The target is a stress responsive alpha-beta barrel domain protein from Gammaproteobacteria, modelled with this sequence: MIKGAVKRNMILHIVLFTFKKPYNWSSPVALEAEEITRNHPLHISEIRGWVCGRNVADRAVAADFVVLGMFDSQQDVAAYLVHDNHQVGVEKWKAIAEWNVVDIDLNSDLSHAYGLLQSLGIK

The starting binder is a nanobody (VHH): QLQLVESGGGLVQAGGSLRLSCTASGSTYLEGWFRQGPGKEREFVAYIWVGSGDTYYADSVKGRFTISRDNAKNTLYLQMNSLKSEDTAVYYCAAIELDGTDLLVWGKGTRVTVSS

Folding the sequences together gives this model.
């Protein structure tokens, strides 16, 4: 007998921020945006895992800041996107940066990435 | 610059139906309905992902409300059936612009009153 608990479609949400001139990590507004973003999990229950980090690469193609967010579904990503706490972060980042987004369905060929995120402490 | 224009609110008896509309002035990728009842915080009602058409509903409205859109008219709908007095609220259309900065844009709201 096969017991079928179908694993939910897990979403890895990736955002890369690049500062607009003249902003950088010495800018108070950049520190504020980072703090708000790092604290999103305290306010947004749909976030299952969350890692943020500043770039350490000295390369022309490098972004300045990365967010990795784990969600149970695209529905939970939508809830996060429209959440008031997230929208405060968007307002802060819009003033100082541009960003690119990738959302990855971890129930596909990328299931190994989920295991990596768990080993880094992302639930 | 994205603008959202709502219509369709009104007074309806419990058990009745009402259809809300929201026309967007530009392309969106996530659209939704929220509501705020008397003395309550604004709450989620339904979302639709514009590209895929995938929908999501708050538990309190599942089976009674249907979110949909007419892509040709760039218009979002909320069909509300089996209305209860608890559904009395100002209903807001909200959307995120397709080529924007992920900022959520809100309509002005349309009032729905469900009488018992």
């Amino acid at each position: 007998m096969i017991k079928g608990a179908v694993k939910r479609n897990m979403i890895l949400h990736i955002v890369l921020f690049t500062f607009k001139k003249p902003y950088n990590w010495s800018s108070p507004v950049a520190l504020e945006a980072e703090e708000i973003t790092r604290n999103h999990p305290l306010h947004i229950s749909e976030i299952r895992g969350w890692v943020c980090g500043r770039n350490v690469a000295d390369r022309a193609v490098a972004a300045d800041f990365v967010v990795l967010g784990m969600f149970d579904s695209q529905q939970d990503v939508a809830a996060y996107l429209v959440h008031d706490n997230h929208q405060v972060g968007v307002e802060k980042w819009k003033a100082i940066a541009e960003w690119n987004v990738v959302d990855i369905d971890l129930n596909s060929d990328l299931s190994h990435a989920y295991g990596l995120l768990q080993s880094l402490g992302i639930k | 610059q994205l603008q959202l224009v709502e219509s369709g609110g009104g007074l309806v008896q419990a058990g009745g139906s009402l259809r809300l509309s929201c026309t967007a002035s530009g392309s969106t990728y996530l659209e939704g309905w929220f509501r705020q009842g008397p003395g309550k915080e604004r709450e989620f009602v339904a979302y639709i992902w514009v590209g895929s058409g995938d929908t999501y509903y708050a538990d309190s409205v599942k089976g009674r409300f249907t979110i949909s859109r007419d892509n040709a008219k760039n218009t979002l709908y909320l069909q509300m059936n089996s209305l209860k007095s608890e559904d009395t609220a100002v209903y807001y259309c909200a959307a995120i612009e397709l080529d924007g900065t992920d900022l959520l844009v809100w309509g002005k709201g349309t009032r729905v009153t469900v009488s018992s």

The site is mostly helical. Target residues Q74, Q75, V77, A78, A79, L81 and V82 form a largely nonpolar patch. The surface continues through Q87, V90, E91 and K94 to a strand carrying A97, E98 and W99. Numbering is sequential along each chain and follows no antibody scheme.

At the start, binder residues L30, F34, Y47, W49, Y56 and I96 cover the nonpolar patch, while residues 101 to 104 of the CDR3 loop reach from target V82 to W99. Each candidate is made from the best design so far, the incumbent, and compared with it. All structures and binding outcomes here come from computation, not from measurement.

## Candidate 1: positions 30, 56 and 102

L30→G/Y56→W/D102→G alters three contact residues. Binder L30 rests on target A78 and L81, and Y56 on target Q75. Binder D102 touches target V90, hydrogen-bonds to W99 and makes a backbone hydrogen bond to Q87.

The calculation strongly disfavors the combination and finds no reliable binding geometry. The glycines remove side chains and add flexibility, while tryptophan adds bulk; any of these could be responsible.

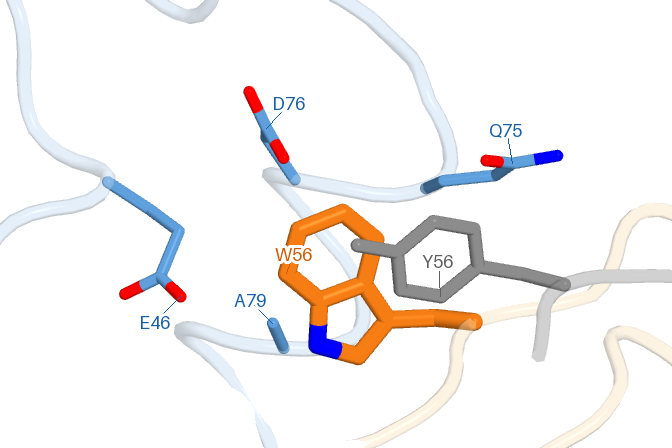
Y56→W near target Q75, D76 and A79, with the old side chain in gray, the new one in orange and target residues in blue. The close-ups each come from a single predicted structure, whose polar contacts are dashed; some don't hold up in repeat predictions, and the text doesn't count them.

## Candidate 2: positions 55 and 103

In T55→H/L103→V, the threonine being replaced has no lasting contact with the target, and the leucine lies against target V90 and E91.

This candidate comes out ahead in the prediction and becomes the incumbent. Binder V103 keeps target V90 and trades E91 for K94, while H55 makes no stable contact. A compact, branched side chain may fit better at 103, although the two mutations are not tested separately.

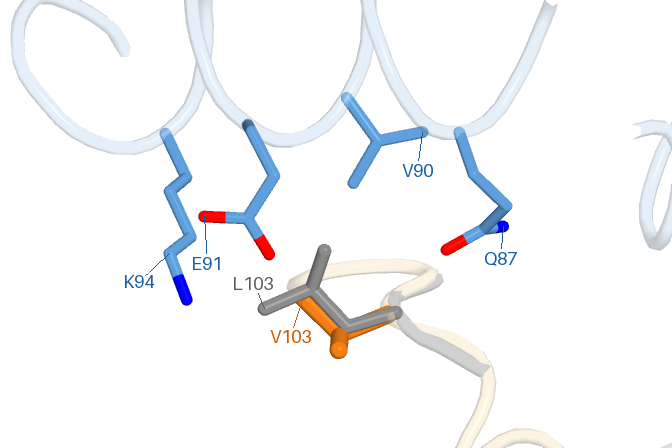
L103→V among target Q87, V90, E91 and K94.

## Candidate 3: positions 47, 49 and 103

Y47→V/W49→S/V103→S shrinks three side chains. Binder Y47 touches target A78, W49 spans target Q74, V77, A78 and L81, and V103 meets target V90 and K94.

The set is predicted to destabilize the complex. Binder V47 reaches target A78 and V82, F44 picks up target V82, and S103 hydrogen-bonds to target E91 and K94. However, S49 loses steady contact, and I96 leaves target L81. The new interactions probably cannot replace the broad nonpolar face of tryptophan.

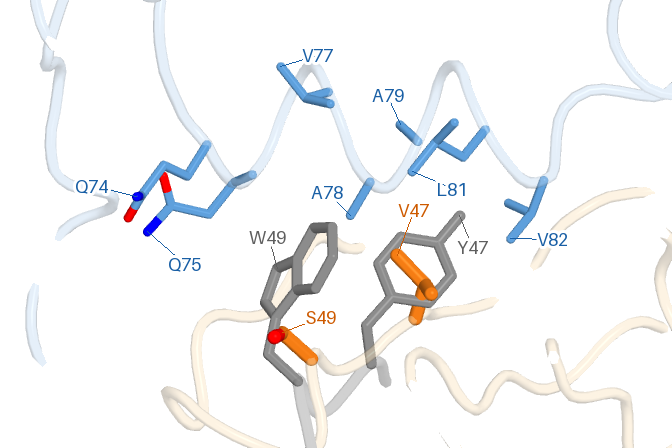
Y47→V/W49→S facing target Q74, V77, A78, L81 and V82.

## Candidate 4: positions 101 and 103

T101→F/V103→L replaces a threonine that grazes target V90 and W99, and a valine that sits on target V90 and K94.

The pair comes out behind in the prediction. Binder F101 lies against target E98 and W99, and L103 returns to target V90 and E91. Meanwhile, D102 loses its hydrogen bond and packing with target W99. The cost could come from that loss, from the restored leucine, or from both.

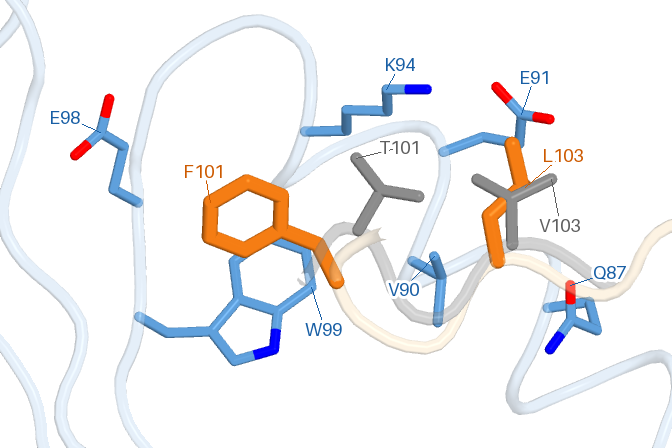
T101→F/V103→L with target V90, E91, K94, E98 and W99.

## Candidate 5: positions 96 and 100

I96→Y/G100→A enlarges two binder residues: I96, which contacts target L81, and G100, which only brushes target W99.

The result is heavily disfavored by the calculation, and the binder cannot be placed with confidence. Tyrosine may be too large for its space, or the loop may need a backbone shape that glycine adopts more easily than alanine.

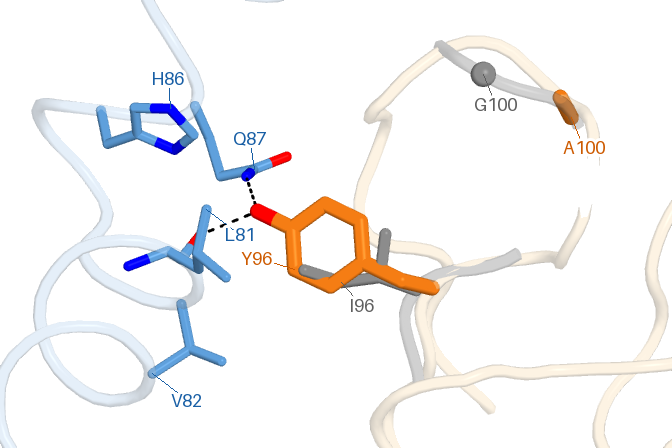
I96→Y/G100→A near target L81, V82, H86 and Q87.

## Candidate 6: position 104

L104→I moves a side-chain branch closer to the backbone. The leucine nestles against target V82 and Q87 and makes a backbone hydrogen bond to Q87.

The calculation disfavors this mutation. Isoleucine keeps the same interactions, binder W49 gains a hydrogen bond to the backbone of target Q74, and T101 settles onto target W99. The contacts therefore do not explain the result; side-chain shape may matter here.

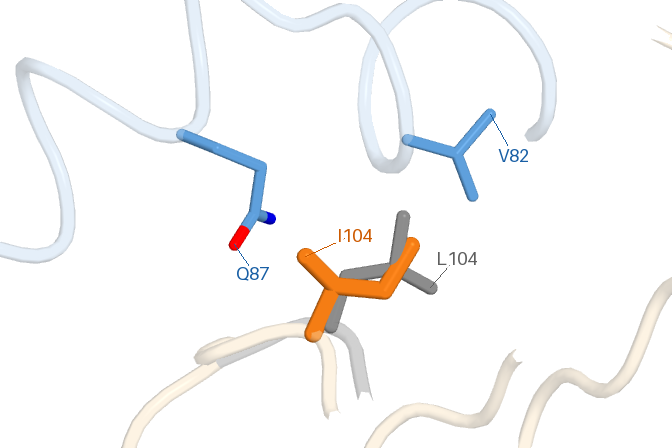
L104→I beside target V82 and Q87.

## Candidate 7: positions 29 and 30

Y29→L/L30→V changes two neighbors on the binder. Y29 has marginal contact with target L81, while L30 covers target A78 and L81.

The mutations are predicted to destabilize the complex greatly, leaving no dependable model of the interface. Both new residues are nonpolar, so hydrophobicity alone seems insufficient. Valine may lack the necessary reach, or the tyrosine may help shape the loop.

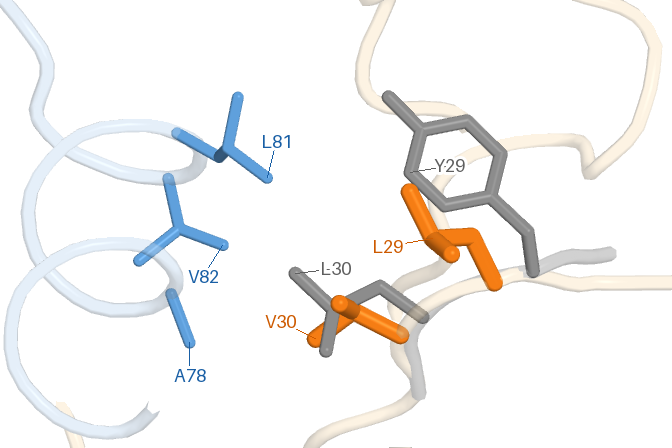
Y29→L/L30→V next to target A78, L81 and V82.

## Candidate 8: position 101

T101→Y puts an aromatic ring where threonine lightly touches target V90 and W99.

The prediction is essentially level, and the incumbent stays. Binder Y101 leans on target E98 and W99, but D102 loses its packing with target V90 and W99 and its hydrogen bond to W99. The gain at one position appears to be offset next door.

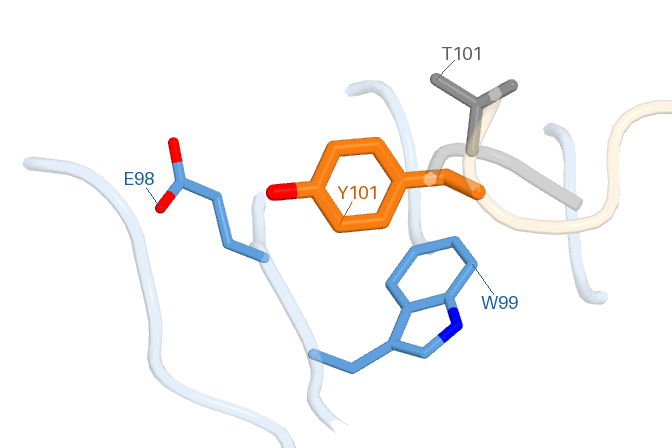
T101→Y alongside target E98 and W99.

## Candidate 9: positions 98, 99 and 101

L98→Q/D99→G/T101→H reworks the CDR3 loop. Binder L98 and D99 have no persistent target contacts, and T101 just skims target V90 and W99.

Together they are predicted to stabilize the complex, and all three are carried forward. Binder H101 contacts target K94, E98 and W99 and hydrogen-bonds to E98, while binder Q98 and G99 stay off the interface. Elsewhere, W49 gains a hydrogen bond to the backbone of target Q74, and I96 and D102 lose packing with target L81 and V90, respectively.

Histidine's small polar ring plausibly suits this mixed charged and aromatic surface. Removing a negative charge or loosening the loop could also contribute.

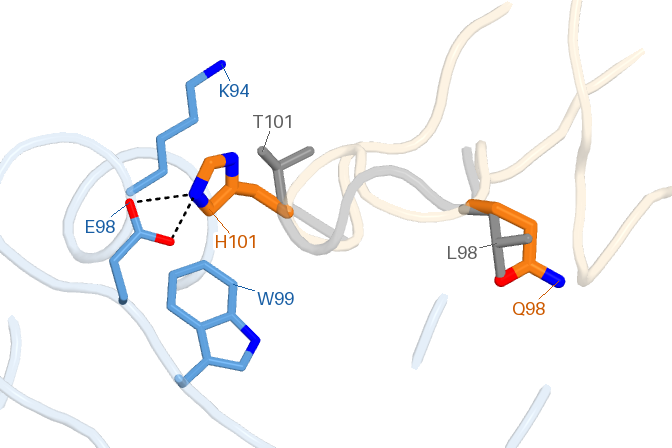
L98→Q/T101→H with target K94, E98 and W99.

## Candidate 10: position 47

Y47→L replaces an aromatic residue that now lies across target A78, A79 and V82.

The calculation favors the mutation, making this the new incumbent. Leucine retains target A78 and V82 but not A79, and binder W49 stops packing against target Q74. Since no contact is added, the likely advantage is fit: a smaller, wholly nonpolar side chain may sit more comfortably against alanine and valine.

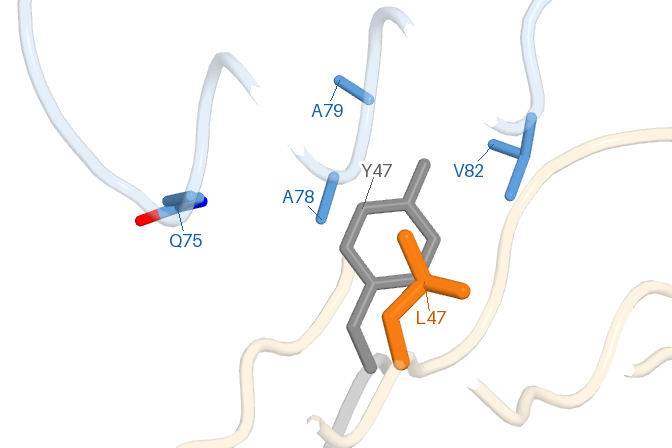
Y47→L opposite target Q75, A78, A79 and V82.

## Candidate 11: positions 47, 101 and 103

L47→Y/H101→P/V103→P spans the site. Binder L47 touches target A78 and V82, H101 engages target K94, E98 and W99, and V103 meets target V90 and K94.

This candidate comes out far behind in the prediction, without a trustworthy bound arrangement. It reverses the favorable mutation at 47, and two closely spaced prolines may also force the loop out of shape.

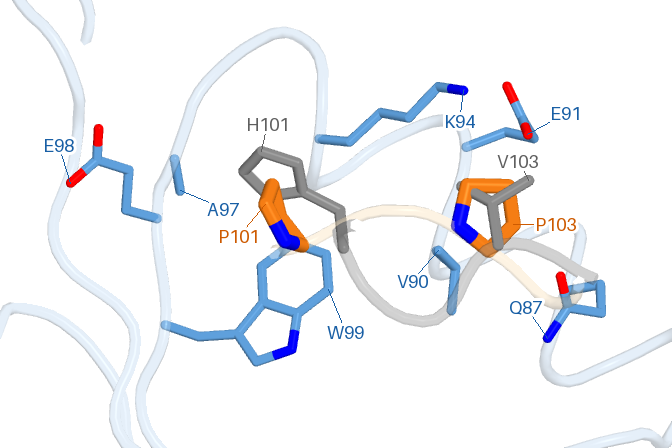
H101→P/V103→P near target V90, K94, E98 and W99.

## Candidate 12: positions 29, 30 and 104

Y29→K/L30→F/L104→Y introduces a charge and turns two leucines into aromatics. Binder Y29 grazes target L81, L30 rests on target A78 and L81, and L104 contacts target V82 and Q87.

A large destabilization is predicted, and the binder's placement becomes uncertain. The rings may crowd spaces that leucine fills well, though the lysine could share the blame.

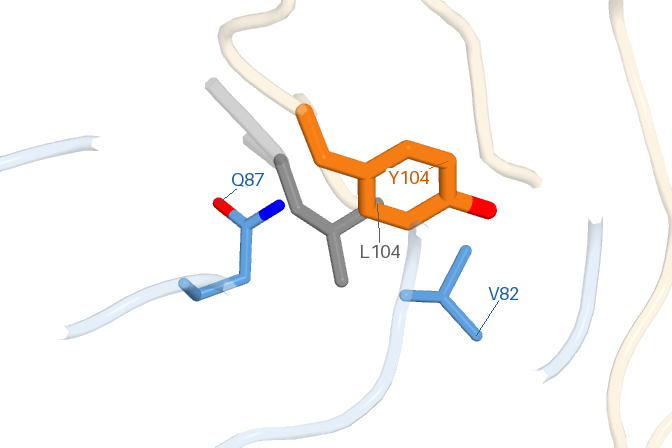
L104→Y beside target V82 and Q87.

## Candidate 13: positions 103 and 104

V103→Q/L104→Y makes two adjacent residues larger and more polar. The valine lies against target V90 and K94, and the leucine against target V82 and Q87, with a backbone hydrogen bond to the latter.

The pair is strongly disfavored by the calculation, and no convincing interface emerges. L104→Y is shared with the previous candidate, which casts suspicion on it without isolating its effect.

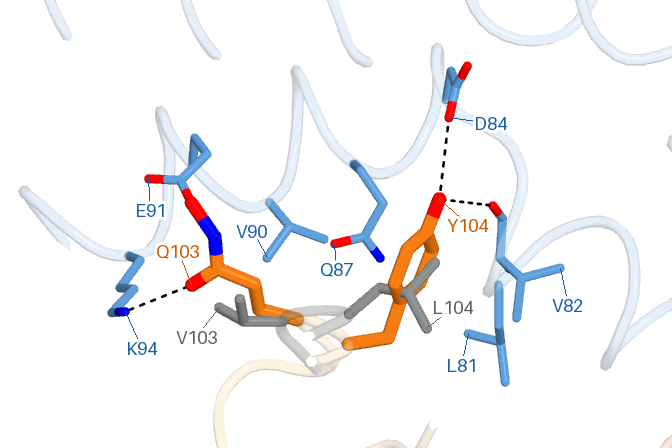
V103→Q/L104→Y among target V82, Q87, V90 and K94.

## Candidate 14: positions 52 and 101

S52→D/H101→P changes a serine with no regular target contact and the histidine that touches target K94, E98 and W99, hydrogen-bonding to E98.

The calculation finds little difference, so the incumbent is kept. Binder P101 still contacts target K94 and W99 but loses E98, and D52 finds no steady partner. Unless the aspartate compensates indirectly, the bond to target E98 seems dispensable.

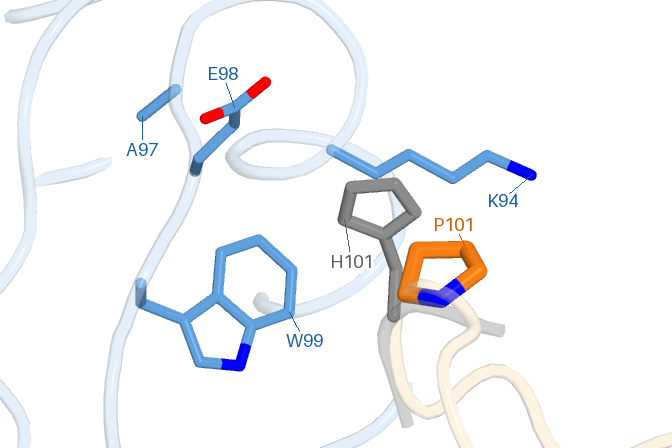
H101→P facing target K94, A97, E98 and W99.

## Candidate 15: positions 101 and 103

H101→G/V103→P removes the ring that meets target K94, E98 and W99, and replaces the valine on target V90 and K94.

These mutations are predicted to destabilize the complex. Both new residues make only glancing contacts, and binder D102 loses its hydrogen bond and packing with target W99. Less side-chain surface and an altered backbone probably leave the loop poorly seated.

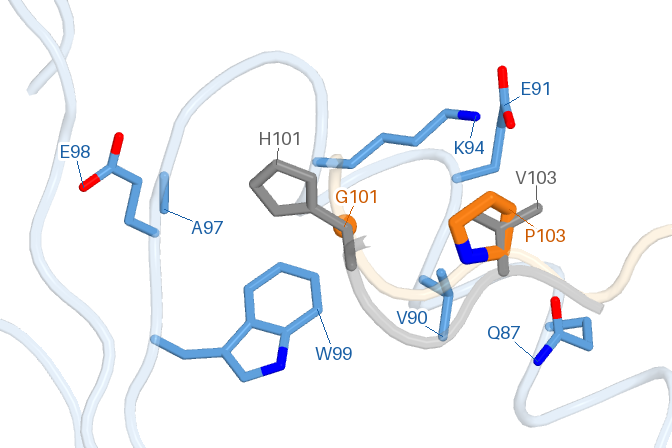
H101→G/V103→P with target Q87, V90, K94 and W99.

## Candidate 16: positions 96 and 102

I96→T/D102→K includes a charge reversal. Binder I96 now only brushes target L81. D102 makes a backbone hydrogen bond to target Q87 and both touches and hydrogen-bonds to target W99.

The candidate falls far behind in the prediction, with no well-defined binding mode. Lysine's side chain cannot accept a hydrogen bond from tryptophan and may be repelled by target K94, although an effect of the threonine cannot be excluded.

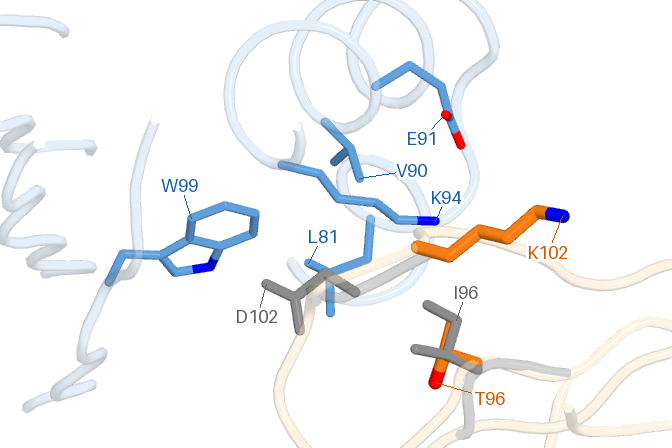
I96→T/D102→K laid onto the incumbent's pose, near target L81, V90, K94 and W99.

## Candidate 17: position 30

L30→N swaps the leucine on target A78 and L81 for a polar residue of similar size.

This single mutation is predicted to destabilize the complex severely, and no reliable pose remains. An amide would probably give up water here without finding hydrogen-bond partners. Glycine, valine and phenylalanine at 30 also appear in strongly disfavored combinations, suggesting that both shape and nonpolar character count.

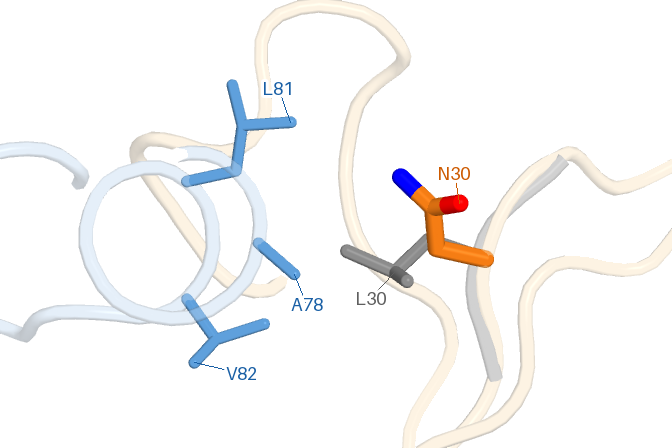
L30→N laid onto the incumbent's pose, beside target A78, L81 and V82.

## Candidate 18: positions 98, 101 and 102

Q98→G/H101→F/D102→S returns to the CDR3 loop. Binder Q98 has no consistent target contact, H101 meets target K94, E98 and W99, and D102 hydrogen-bonds to target Q87 and W99.

The calculation disfavors this set by a wide margin. Binder G98 stays clear of the target, and F101 keeps target K94 and W99 but loses E98. S102 retains only the backbone bond to target Q87. Because candidate 14 tolerates losing target E98, removal of the aspartate is the likelier cause, though it is not isolated.

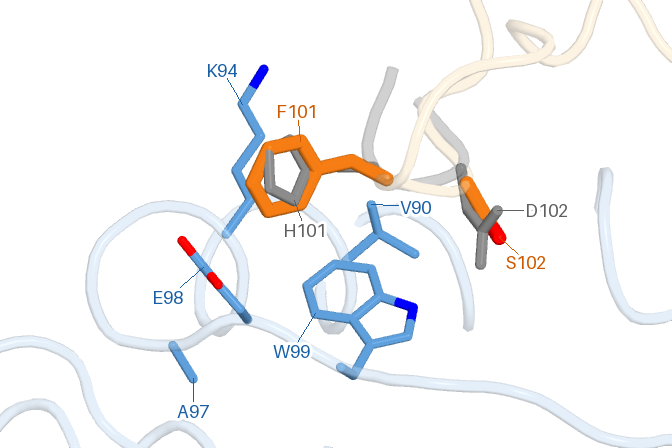
H101→F/D102→S near target V90, K94, E98 and W99.

## The final design and what the target wants

Candidate 10 is the best design overall and comes out far ahead of the start in the prediction. It carries Y47→L/T55→H/L98→Q/D99→G/T101→H/L103→V, and its interface is modelled with confidence.

Its sequence is: QLQLVESGGGLVQAGGSLRLSCTASGSTYLEGWFRQGPGKEREFVALIWVGSGDHYYADSVKGRFTISRDNAKNTLYLQMNSLKSEDTAVYYCAAIEQGGHDVLVWGKGTRVTVSS

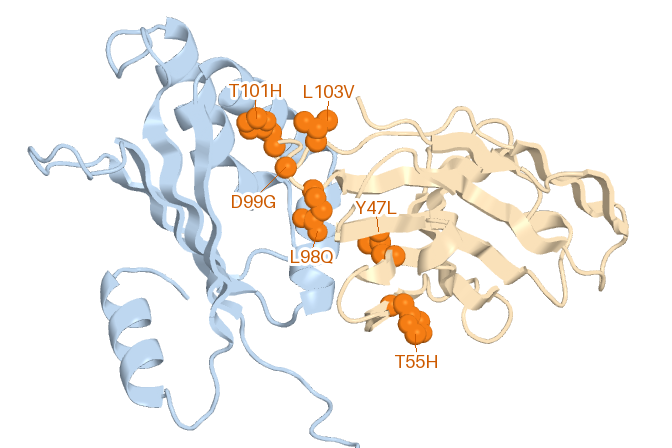
The final complex, with the target in pale blue, the binder in pale orange and side chains that differ from the start as orange spheres.

Over target A78, L81 and V82, the predictions favor closely fitted nonpolar side chains. Single mutations give the clearest evidence: leucine is preferred to asparagine at binder position 30, to tyrosine at 47 and to isoleucine at 104. Binder W49 supplies broad coverage and a hydrogen bond to the backbone of target Q74, while F34 and Y56 contact target V82 and Q75, respectively.

Toward the strand, the predictions favor mixed chemistry: aspartate at binder position 102 to hydrogen-bond with target W99, a compact valine at 103 against target V90 and K94, and backbone hydrogen bonds from 102 and 104 to target Q87. Position 101 is more permissive, as designs with histidine or proline against target K94 and W99 fare about equally.

The calculation disfavors polar asparagine at binder position 30. It also disfavors combinations that shrink W49, replace D102, put bulky rings at 30, 96 or 104, or place proline or polar residues at 103, although individual responsibility there is less certain. Overall, the predictions appear to reward side chains that fit their part of the surface more than those that simply add contacts.